Reading a Helical Minibinder Against an Archaeal DUF424 Protein, Edit by Edit

Our target today is a DUF424 domain-containing protein from Archaea; the sequence shown may be one domain of it. DUF marks a domain family of unknown function.

Target sequence: MYLKIHKKQGEAVVAACDRELLGKTLSEGEMEFEVLEKFYGGDLADISRLPAVICEATIANLIGNKVVEKAVEGGFVEKDKIIEIAGVKHAQVIVI

The site is mostly strands, with help from a helix and some loops. One part is greasy: I59, I94 and I96 sit close together, and M31, F33, I83 and I85 offer more hydrophobic surface. L36 and F39 add a greasy corner. Between these lie polar and charged residues: K8, E11, E28, N61, H90 and Q92.

The binder is an 88-residue minibinder that meets this surface with its second and third helices.

Starting binder: QKIIIEEEKKKKKKKKKKKKKLEKLIKKFIKKFKKFYKLKSKERVIVFREAKMIVRIILREPEPSKEMRKRVQIMWIILQKKFAEENQ

A model of the two together, with the target as the first chain:
């Protein structure tokens, strides 16, 4: 997975996406969502690190089936709160 | 049968009341979203945190339709991206 942590003024915003999604634009009807390299394009990290990274975050922004499923396994995300944009799973964790 | 009708009326009234509360929260989030773009620096941090708390409530509720939840989440991500870009 690609993983970037934005630490700013007391917020720790984690942006994580599946490896194949970086730089892509997801389009569904009038909605357009860009997986921006500047926001998601940090370290290429093993998905096993995701639970620890979410625990340190104030906001976790998760895009992709693998990343979202890992967060569900860890108990951070409820299945009925997952959304799909152009067939891609997306979840938000707001810790604080 | 009248008891069943009264219970259905009660449920319908509760649903309408919850729907109004949710619509109010979504309008409040949209106002914070717009306000964030008009502000600079430290004022943006305060508005961002207010928006974060509103979104946390909205996304925890089962009442948002799947489409409305998706729209709120997309707007929230846009706000996060802009917040992260500031002061670069």
């Amino acid at each position: 997975m690609y993983l970037k942590i934005h630490k700013k003024q007391g917020e720790a915003v984690v942006a994580a996406c599946d490896r194949e999604l970086l730089g892509k634009t997801l389009s569904e009807g009038e909605m357009e969502f860009e997986v921006l390299e500047k926001f998601y394009g940090g370290d290429l990290a093993d998905i096993s690190r995701l639970p620890a990274v979410i625990c340190e975050a104030t906001i976790a922004n998760l895009i992709g089936n693998k990343v979202v499923e890992k967060a569900v396994e860890g108990g951070f995300v409820e299945k009925d709160k997952i959304i799909e944009i152009a067939g891609v799973k997306h979840a938000q964790v707001i810790v604080i | 049968q009248k008891i069943i009708i009264e219970e259905e009326k009660k449920k319908k009234k509760k649903k309408k009341k919850k729907k109004k509360k949710l619509e109010k929260l979504i309008k409040k989030f949209i106002k914070k979203f717009k306000k964030f773009y008009k502000l600079k620096s430290k004022e943006r941090v305060i508005v961002f945190r207010e928006a974060k708390m509103i979104v946390r409530i909205i996304l925890r509720e089962p009442e948002p339709s799947k489409e409305m939840r998706k729209r709120v989440q997309i707007m929230w991500i846009i706000l996060q991206k802009k917040f992260a870009e500031e002061n670069q």

Helix 2 supplies V45, F48, R49, K52, M53, V55, R56 and L59. Helix 3 supplies K70, Q73, I74, W76, I77, Q80, K81, F83 and A84, and E86 follows in a loop. Everything said here about structure and binding comes from computer predictions, not from laboratory measurements. The starting design is our first template, and an edit joins the template only when its trial is predicted to be beneficial. At each trial, try to guess the outcome before I give it.

1. We begin on helix 2 of the binder with L59V. In the template, L59 rests against the target's Q92. The edit trims the side chain but keeps it greasy. It is predicted to be deleterious, so the template stands. V59 loses Q92 and only grazes the target's K81, while the binder's R69 gains a side-chain H-bond to the backbone of D80. The likely reason is size: valine is too short to keep leucine's contact.

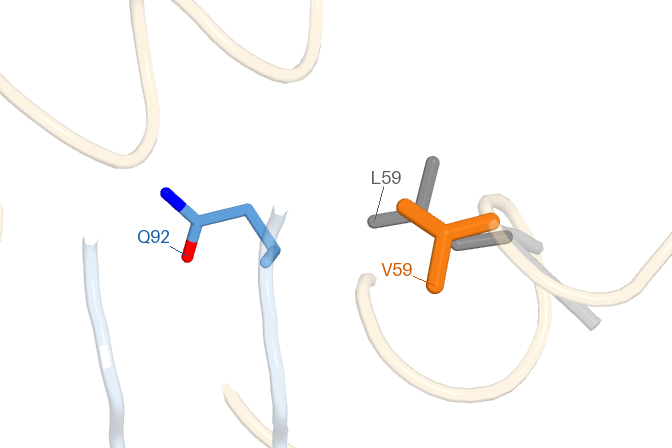
L59V, with the old binder side chain in gray, the new one in orange and target residue Q92 in blue. Here and below, any dashes link polar atoms that lie close in one sampled model; the text goes by what most predictions agree on, which may be fewer bonds.

2. The next trial is K52L + E86R. K52, on helix 2, forms a salt bridge with the target's E11 and also lies against I59 and I94. E86, in the loop after helix 3, makes a backbone H-bond to K8. Together the edits are predicted to be strongly deleterious. L52 keeps I59 and I94 and adds I96, but the salt bridge is gone, and R86 has no steady partner. Losing the charge pair with E11 probably hurts, though this trial can't separate the two edits.

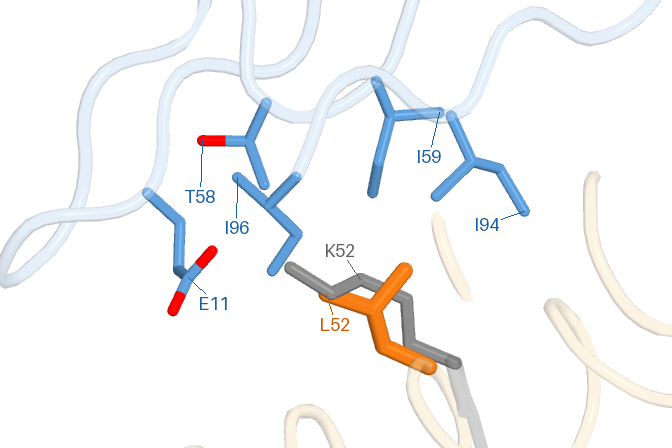
K52L beside target residues E11, T58, I59, I94 and I96.

3. Now K52 is edited alone, as K52N. The same salt bridge to E11 and the same contacts with I59 and I94 are at stake, and the replacement is polar but uncharged. On its own, this edit is predicted to be strongly deleterious. The model no longer places the binder with confidence, so there are no new contacts to describe. Asparagine is shorter and has no positive charge to offer E11, which is the plainest explanation.

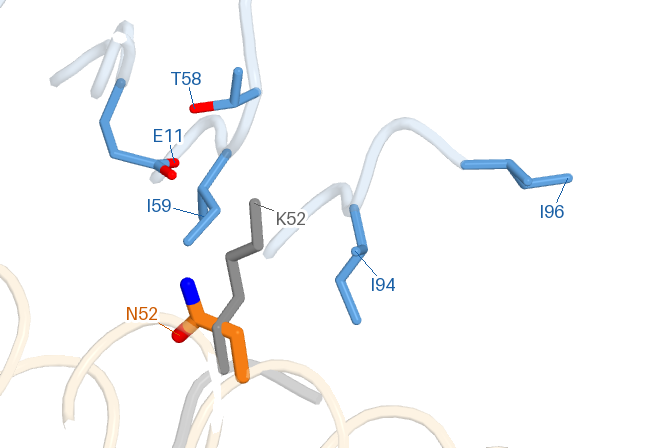
K52N beside target residues E11, T58, I59, I94 and I96.

4. R60K + R69E works at the edge of the interface. R60, on helix 2, comes only loosely near the target's K81; R69, on helix 3, is loosely near K81 and I83. One edit keeps the positive charge and the other reverses it. The pair is predicted to be strongly deleterious, and the binder's placement becomes uncertain. Charge alone doesn't account for this, since a glutamate near K81 might be expected to help. The contacts leave the result unexplained.

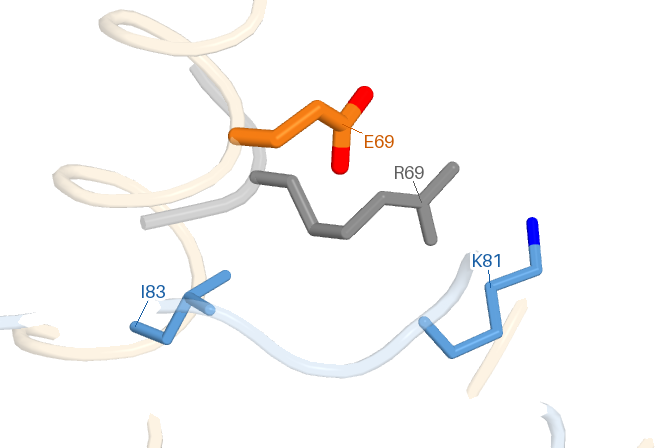
R69E beside target residues K81 and I83.

5. R49L returns to helix 2. The side chain of R49 makes an H-bond to the backbone of the target's Q9 and a salt bridge with E11. Leucine is predicted to be deleterious here. L49 still touches E11, but both polar interactions are lost. Nearby, F48 lets go of E11 and K70 lets go of I85. The likely cause is that a greasy side chain can't answer the negative charge of E11.

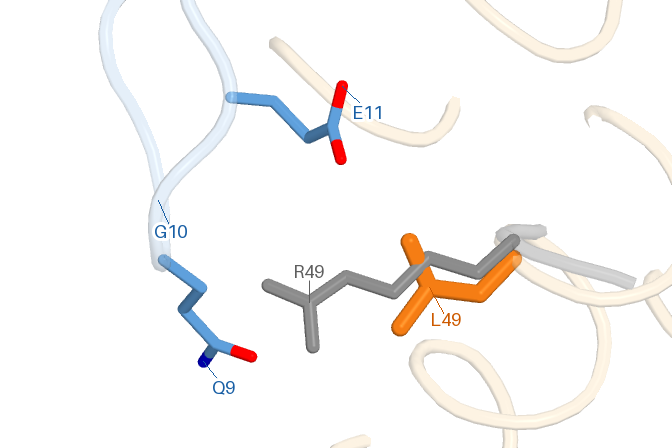
R49L beside target residues Q9, G10 and E11.

6. Next comes V55L + N87T. V55, on helix 2, lies against the target's I94, while N87, near the end of the chain, is only loosely near K8 and Q9. Both edits look mild. Even so, the pair is predicted to be strongly deleterious. L55 keeps I94, T87 makes closer contact with K8, and Q80 even picks up F39. Nothing in these contacts explains the drop, and we can't say which edit causes it.

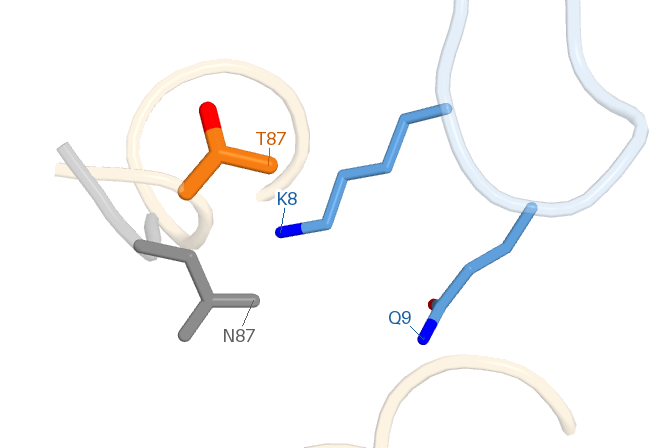
N87T beside target residues K8 and Q9.

7. R49D + K52S changes both of the basic residues that face E11. In the template each forms a salt bridge with it; R49 also bonds to the backbone of Q9, and K52 touches I59 and I94. The outcome is predicted to be strongly deleterious, with no trustworthy placement of the binder. The inference is electrostatic: D49 would set a negative charge near E11, and S52 has no charge to offset it. The two contributions stay mixed.

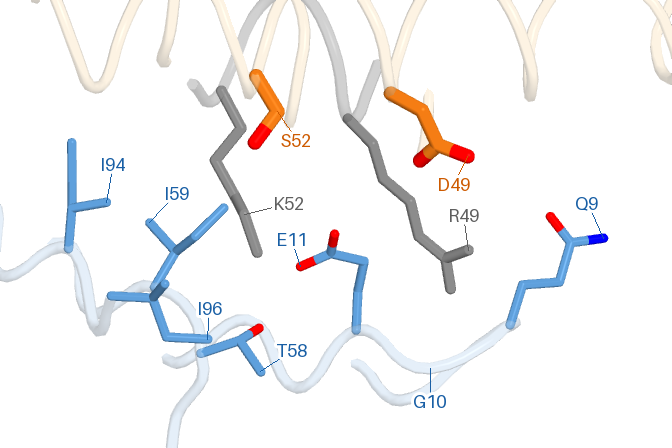
K52S and R49D beside target residues Q9, G10, E11, T58, I59, I94 and I96.

8. On helix 3 we try I77L + Q80S. I77 touches the target's F33 and H90; Q80 makes side-chain H-bonds to N61 and Q92. This combination is predicted to be deleterious. L77 keeps F33 but trades H90 for N61, and S80 keeps N61 but loses Q92. K81 also loses its H-bond to the backbone of E34, and R69 now sits near the like-charged K81. Serine's shorter reach may explain the lost Q92 bond, but the share of each edit is unknown.

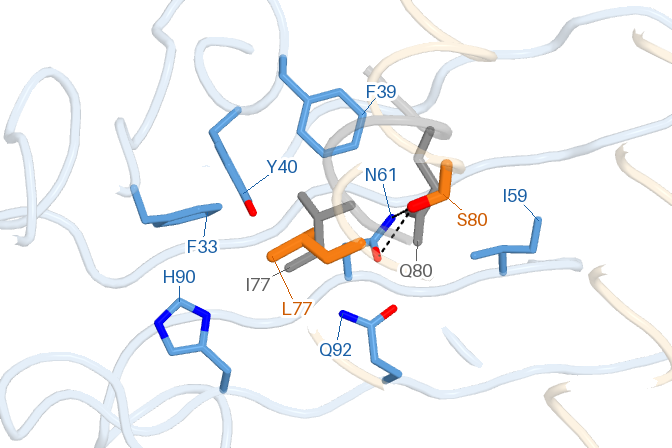
I77L and Q80S beside target residues F33, F39, Y40, I59, N61, H90 and Q92.

9. I77N + F83K stays on helix 3. I77 has the contacts we just saw, with F33 and H90. F83 lies against K8 and E11 and makes a backbone H-bond to K8. Swapping in these two polar residues is predicted to be strongly deleterious, and the binder is no longer placed with confidence. Replacing the aromatic F83 with a flexible, charged lysine may be part of the problem, but the trial doesn't isolate it from I77N.

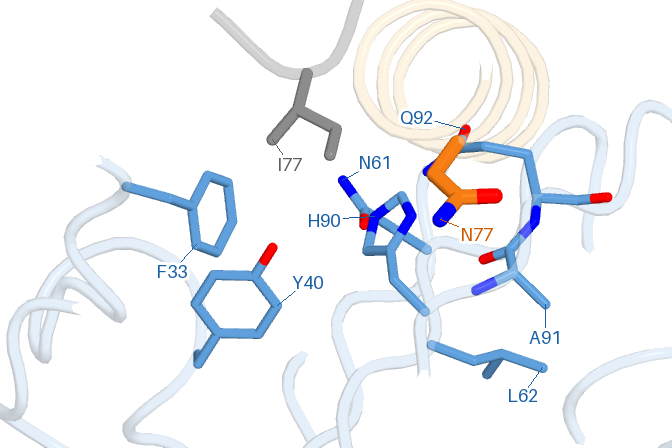
I77N laid onto the earlier design's pose, beside target residues F33, Y40, N61, L62, H90, A91 and Q92.

10. R56Y + K81Q removes two positive charges. R56, on helix 2, lies along I94. K81, on helix 3, touches L36 and F39, and its side chain bonds to the backbone of E34. The pair is predicted to be beneficial, so both edits enter the template. Y56 now touches I96 as well as I94, and Q81 keeps L36 and F39 without the E34 bond. Q80 gains I59, while K70 loses I85. An aromatic ring probably suits the greasy I94 and I96 better than arginine does, though K81Q may share the credit.

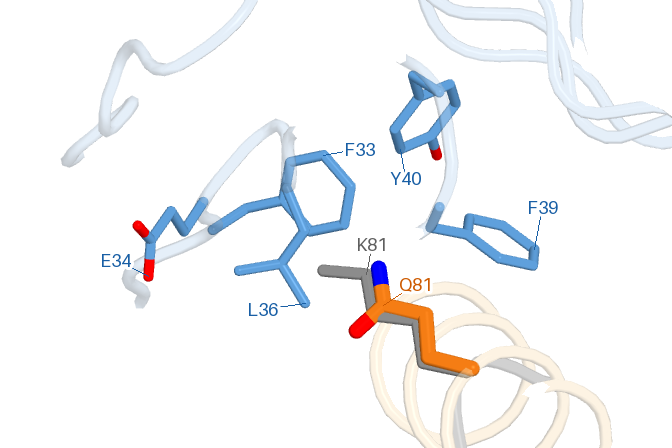
K81Q beside target residues F33, E34, L36, F39 and Y40.

11. From this new template we test Y56F + Q80L. Y56 touches I94 and I96. Q80 bonds to N61 and Q92 and lies against F39 and I59. The result is predicted to be neutral, and the template is unchanged. F56 keeps both isoleucines. L80 gives up its polar bonds and F39, keeps I59 and gains V13, while W76 loses its H-bond to Q92. Added greasy contact may offset the lost polar ones.

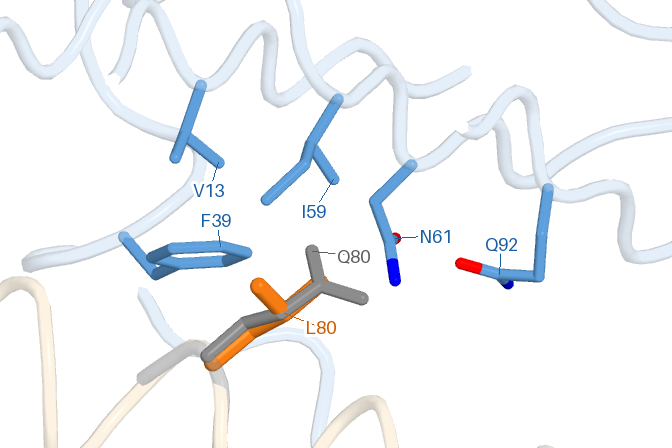
Q80L beside target residues V13, F39, I59, N61 and Q92.

12. R71K + Q81M follows, both on helix 3. R71 lies against the target's M31, and Q81 against L36 and F39. Predicted binding barely moves: the pair is predicted to be neutral, and neither edit is carried forward. K71 is only loosely near M31, while M81 keeps its two partners and adds F33. A greasier residue at 81 fits that corner, and its gain may balance the loss at 71.

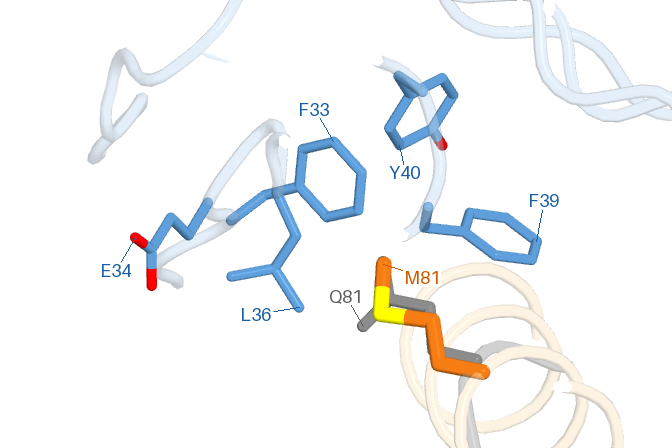
Q81M beside target residues F33, E34, L36, F39 and Y40.

13. R49K + K70I tests two basic positions. R49 holds the backbone of Q9 and the charge of E11. K70, on helix 3, forms a salt bridge with E28, touches M31 and I83, and bonds to the backbone of E84. This pair, too, is predicted to be neutral, and the template stays put. K49 preserves both of R49's interactions. I70 loses the polar ones but keeps M31 and I83 and regains I85, so greasy contact may make up for the missing charge.

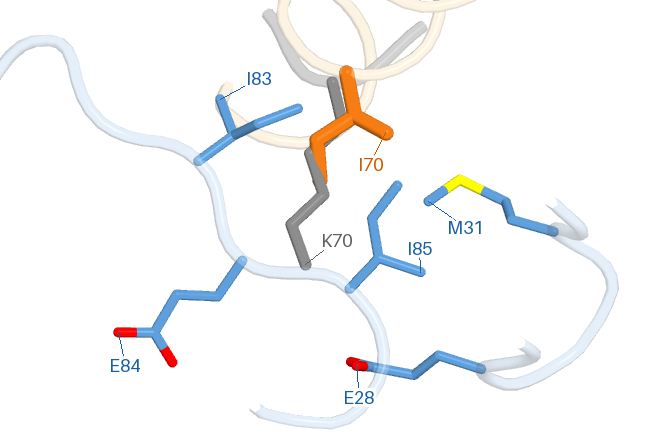
K70I beside target residues E28, M31, I83, E84 and I85.

14. Y56M + W76V trims two aromatic residues. Y56 covers I94 and I96. W76, on helix 3, lies against I59, Q92 and I94 and bonds to Q92. The trial is predicted to be strongly deleterious. M56 keeps only I94, and V76 merely skims Q92. Around them, F48 trades I59 for V13, K52 loses its bond to the backbone of V95, and L59 swaps Q92 for a backbone H-bond to K81. V55 gains Q92. The likely cause is lost aromatic bulk, with the two edits unresolved.

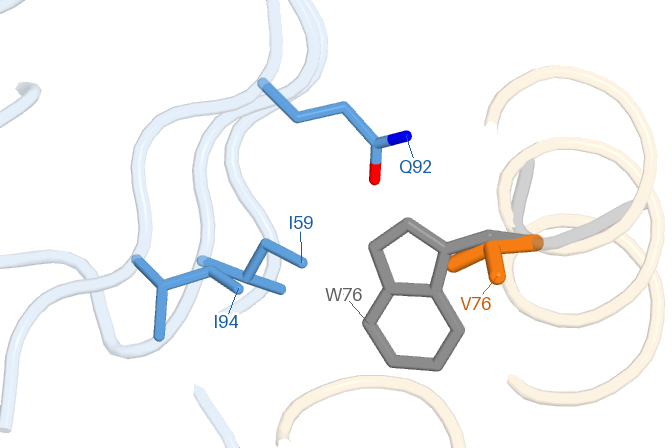
W76V beside target residues I59, Q92 and I94.

15. F48R + F83Y changes two phenylalanines. F48, on helix 2, touches E11 and I59; F83 touches K8 and E11 and makes its backbone H-bond to K8. The pair is predicted to be deleterious. R48 hovers loosely by E11, V13 and I59, and Y83 keeps only K8. R49 loses its salt bridge with E11, I77 loses N61 and Q80 loses I59, although Q81 gains F33 and a bond to the backbone of E34. Arginine is probably a poorer match for I59 than phenylalanine, but F83Y may contribute.

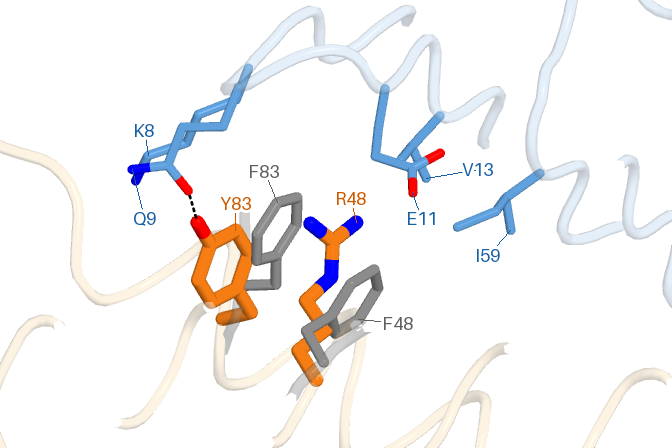
F83Y and F48R beside target residues K8, Q9, E11, V13 and I59.

16. I77T is a single edit on helix 3. In the current template I77 touches F33 and N61. Threonine is smaller and carries a hydroxyl. The edit is predicted to be beneficial, and it joins the template. T77 keeps F33 and makes side-chain H-bonds to N61 and Q92, while Q80 loses I59. The hydroxyl probably suits these polar neighbors, which isoleucine's side chain can't H-bond with.

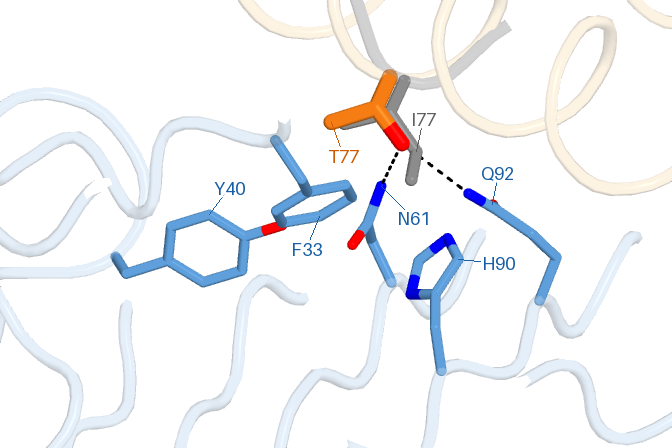
I77T beside target residues F33, Y40, N61, H90 and Q92.

17. K70T + Q73M comes next. K70 has its salt bridge with E28, its bond to the backbone of E84, and contacts with M31 and I83. Q73, also on helix 3, touches I83, H90 and Q92. The combination is predicted to be neutral, so the template holds. T70 keeps M31 and I83 but loses both polar interactions. M73 keeps its partners and adds A91, while L59 loses Q92. The extra contact at 73 may compensate for the losses at 70.

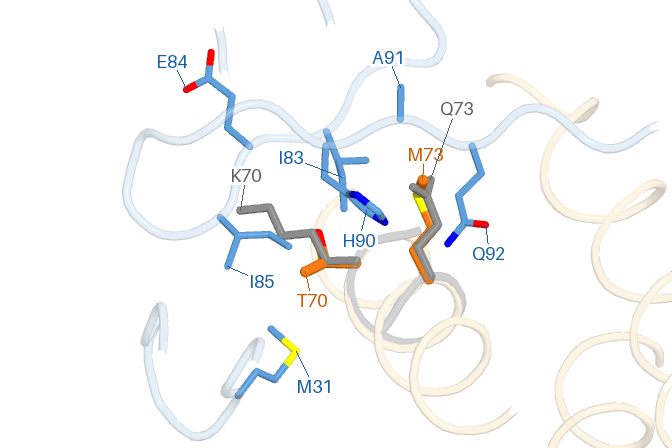
Q73M and K70T beside target residues M31, I83, E84, I85, H90, A91 and Q92.

18. F83H isolates position 83. F83 touches K8 and E11 and makes a backbone H-bond to K8. Histidine keeps a ring, but a smaller and more polar one. The edit is predicted to be strongly deleterious. H83 barely reaches K8, and the backbone H-bonds to K8 from both 83 and E86 disappear. R49 loses its salt bridge with E11, K52 loses I96, and T77 gains an H-bond to H90. Histidine's smaller, more polar ring likely fills this spot poorly.

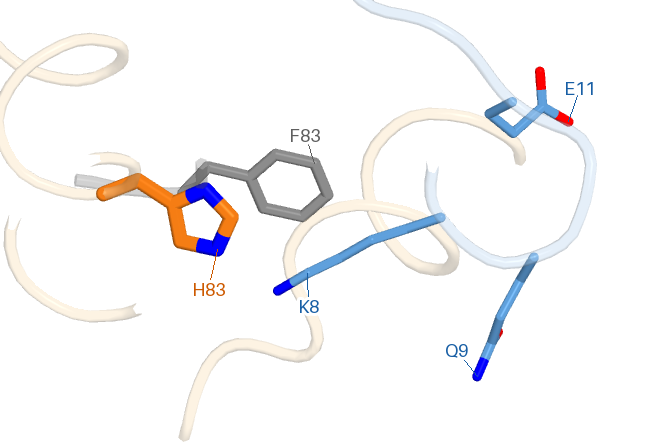
F83H beside target residues K8, Q9 and E11.

19. L59F + R60A goes back to the end of helix 2. L59 touches Q92, and R60 makes a backbone H-bond to K81. One edit enlarges a side chain and the other cuts one down. The pair is predicted to be strongly deleterious, and the binder's placement is no longer reliable. Phenylalanine may be too bulky for the space leucine occupies, but the contacts don't settle it, nor do they separate the two edits.

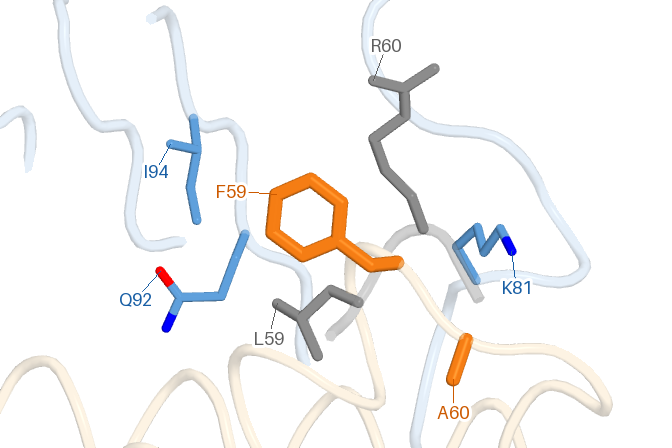
L59F and R60A laid onto the earlier design's pose, beside target residues K81, Q92 and I94.

The best design overall is therefore the template from trial 16: the starting binder with R56Y, K81Q and I77T. It is predicted to be a large improvement on the start, and its modelled interface is confident.

Final binder: QKIIIEEEKKKKKKKKKKKKKLEKLIKKFIKKFKKFYKLKSKERVIVFREAKMIVYIILREPEPSKEMRKRVQIMWTILQQKFAEENQ

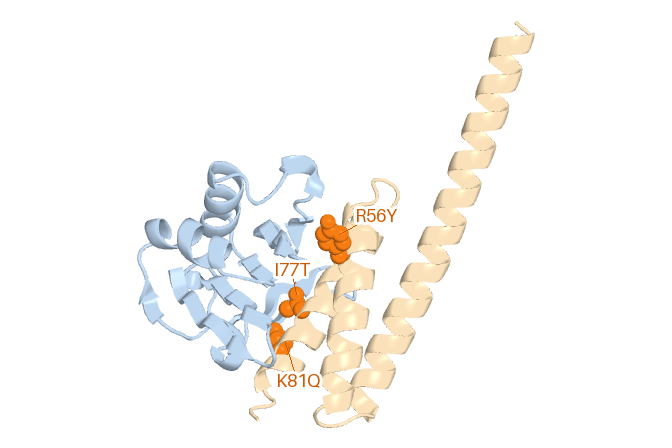
The whole final complex, with the target in pale blue, the binder in pale orange and the side chains that differ from the start as orange spheres.

So what does this target want from a binder? Around E11, the predictions favor positive charge. K52 is the clearest case: asparagine fails there alone, and leucine and serine fail in pairs. At 49, leucine alone is deleterious, while lysine, which keeps arginine's contacts, is tolerated in a neutral pair. Beside K8 and E11, the predictions favor phenylalanine at 83. Histidine fails there alone, and lysine and tyrosine sit in losing pairs.

Over I59, I94 and I96, broad greasy side chains look best. Tyrosine at 56 arrives in a beneficial pair, and phenylalanine there is tolerated in a neutral one. Keeping W76 and F48 also seems wise, though both were tested only alongside other edits. Leucine suits 59: valine is worse alone, and phenylalanine loses in a pair.

Near N61 and Q92, a small residue that can H-bond while still touching F33 is favored, as threonine at 77 shows by itself. Polarity alone may not be enough, since asparagine there belongs to a failed pair.

Other places on helix 3 look more forgiving. Isoleucine or threonine at 70, methionine at 73 or 81, and leucine at 80 all appear in neutral pairs, so greasy contact can apparently stand in for some polar bonds. Positions 55, 60, 69, 86 and 87 remain open, because each was changed only in a losing pair. What the predictions advise against is removing the positive charges that face E11, shrinking F83, or trimming L59.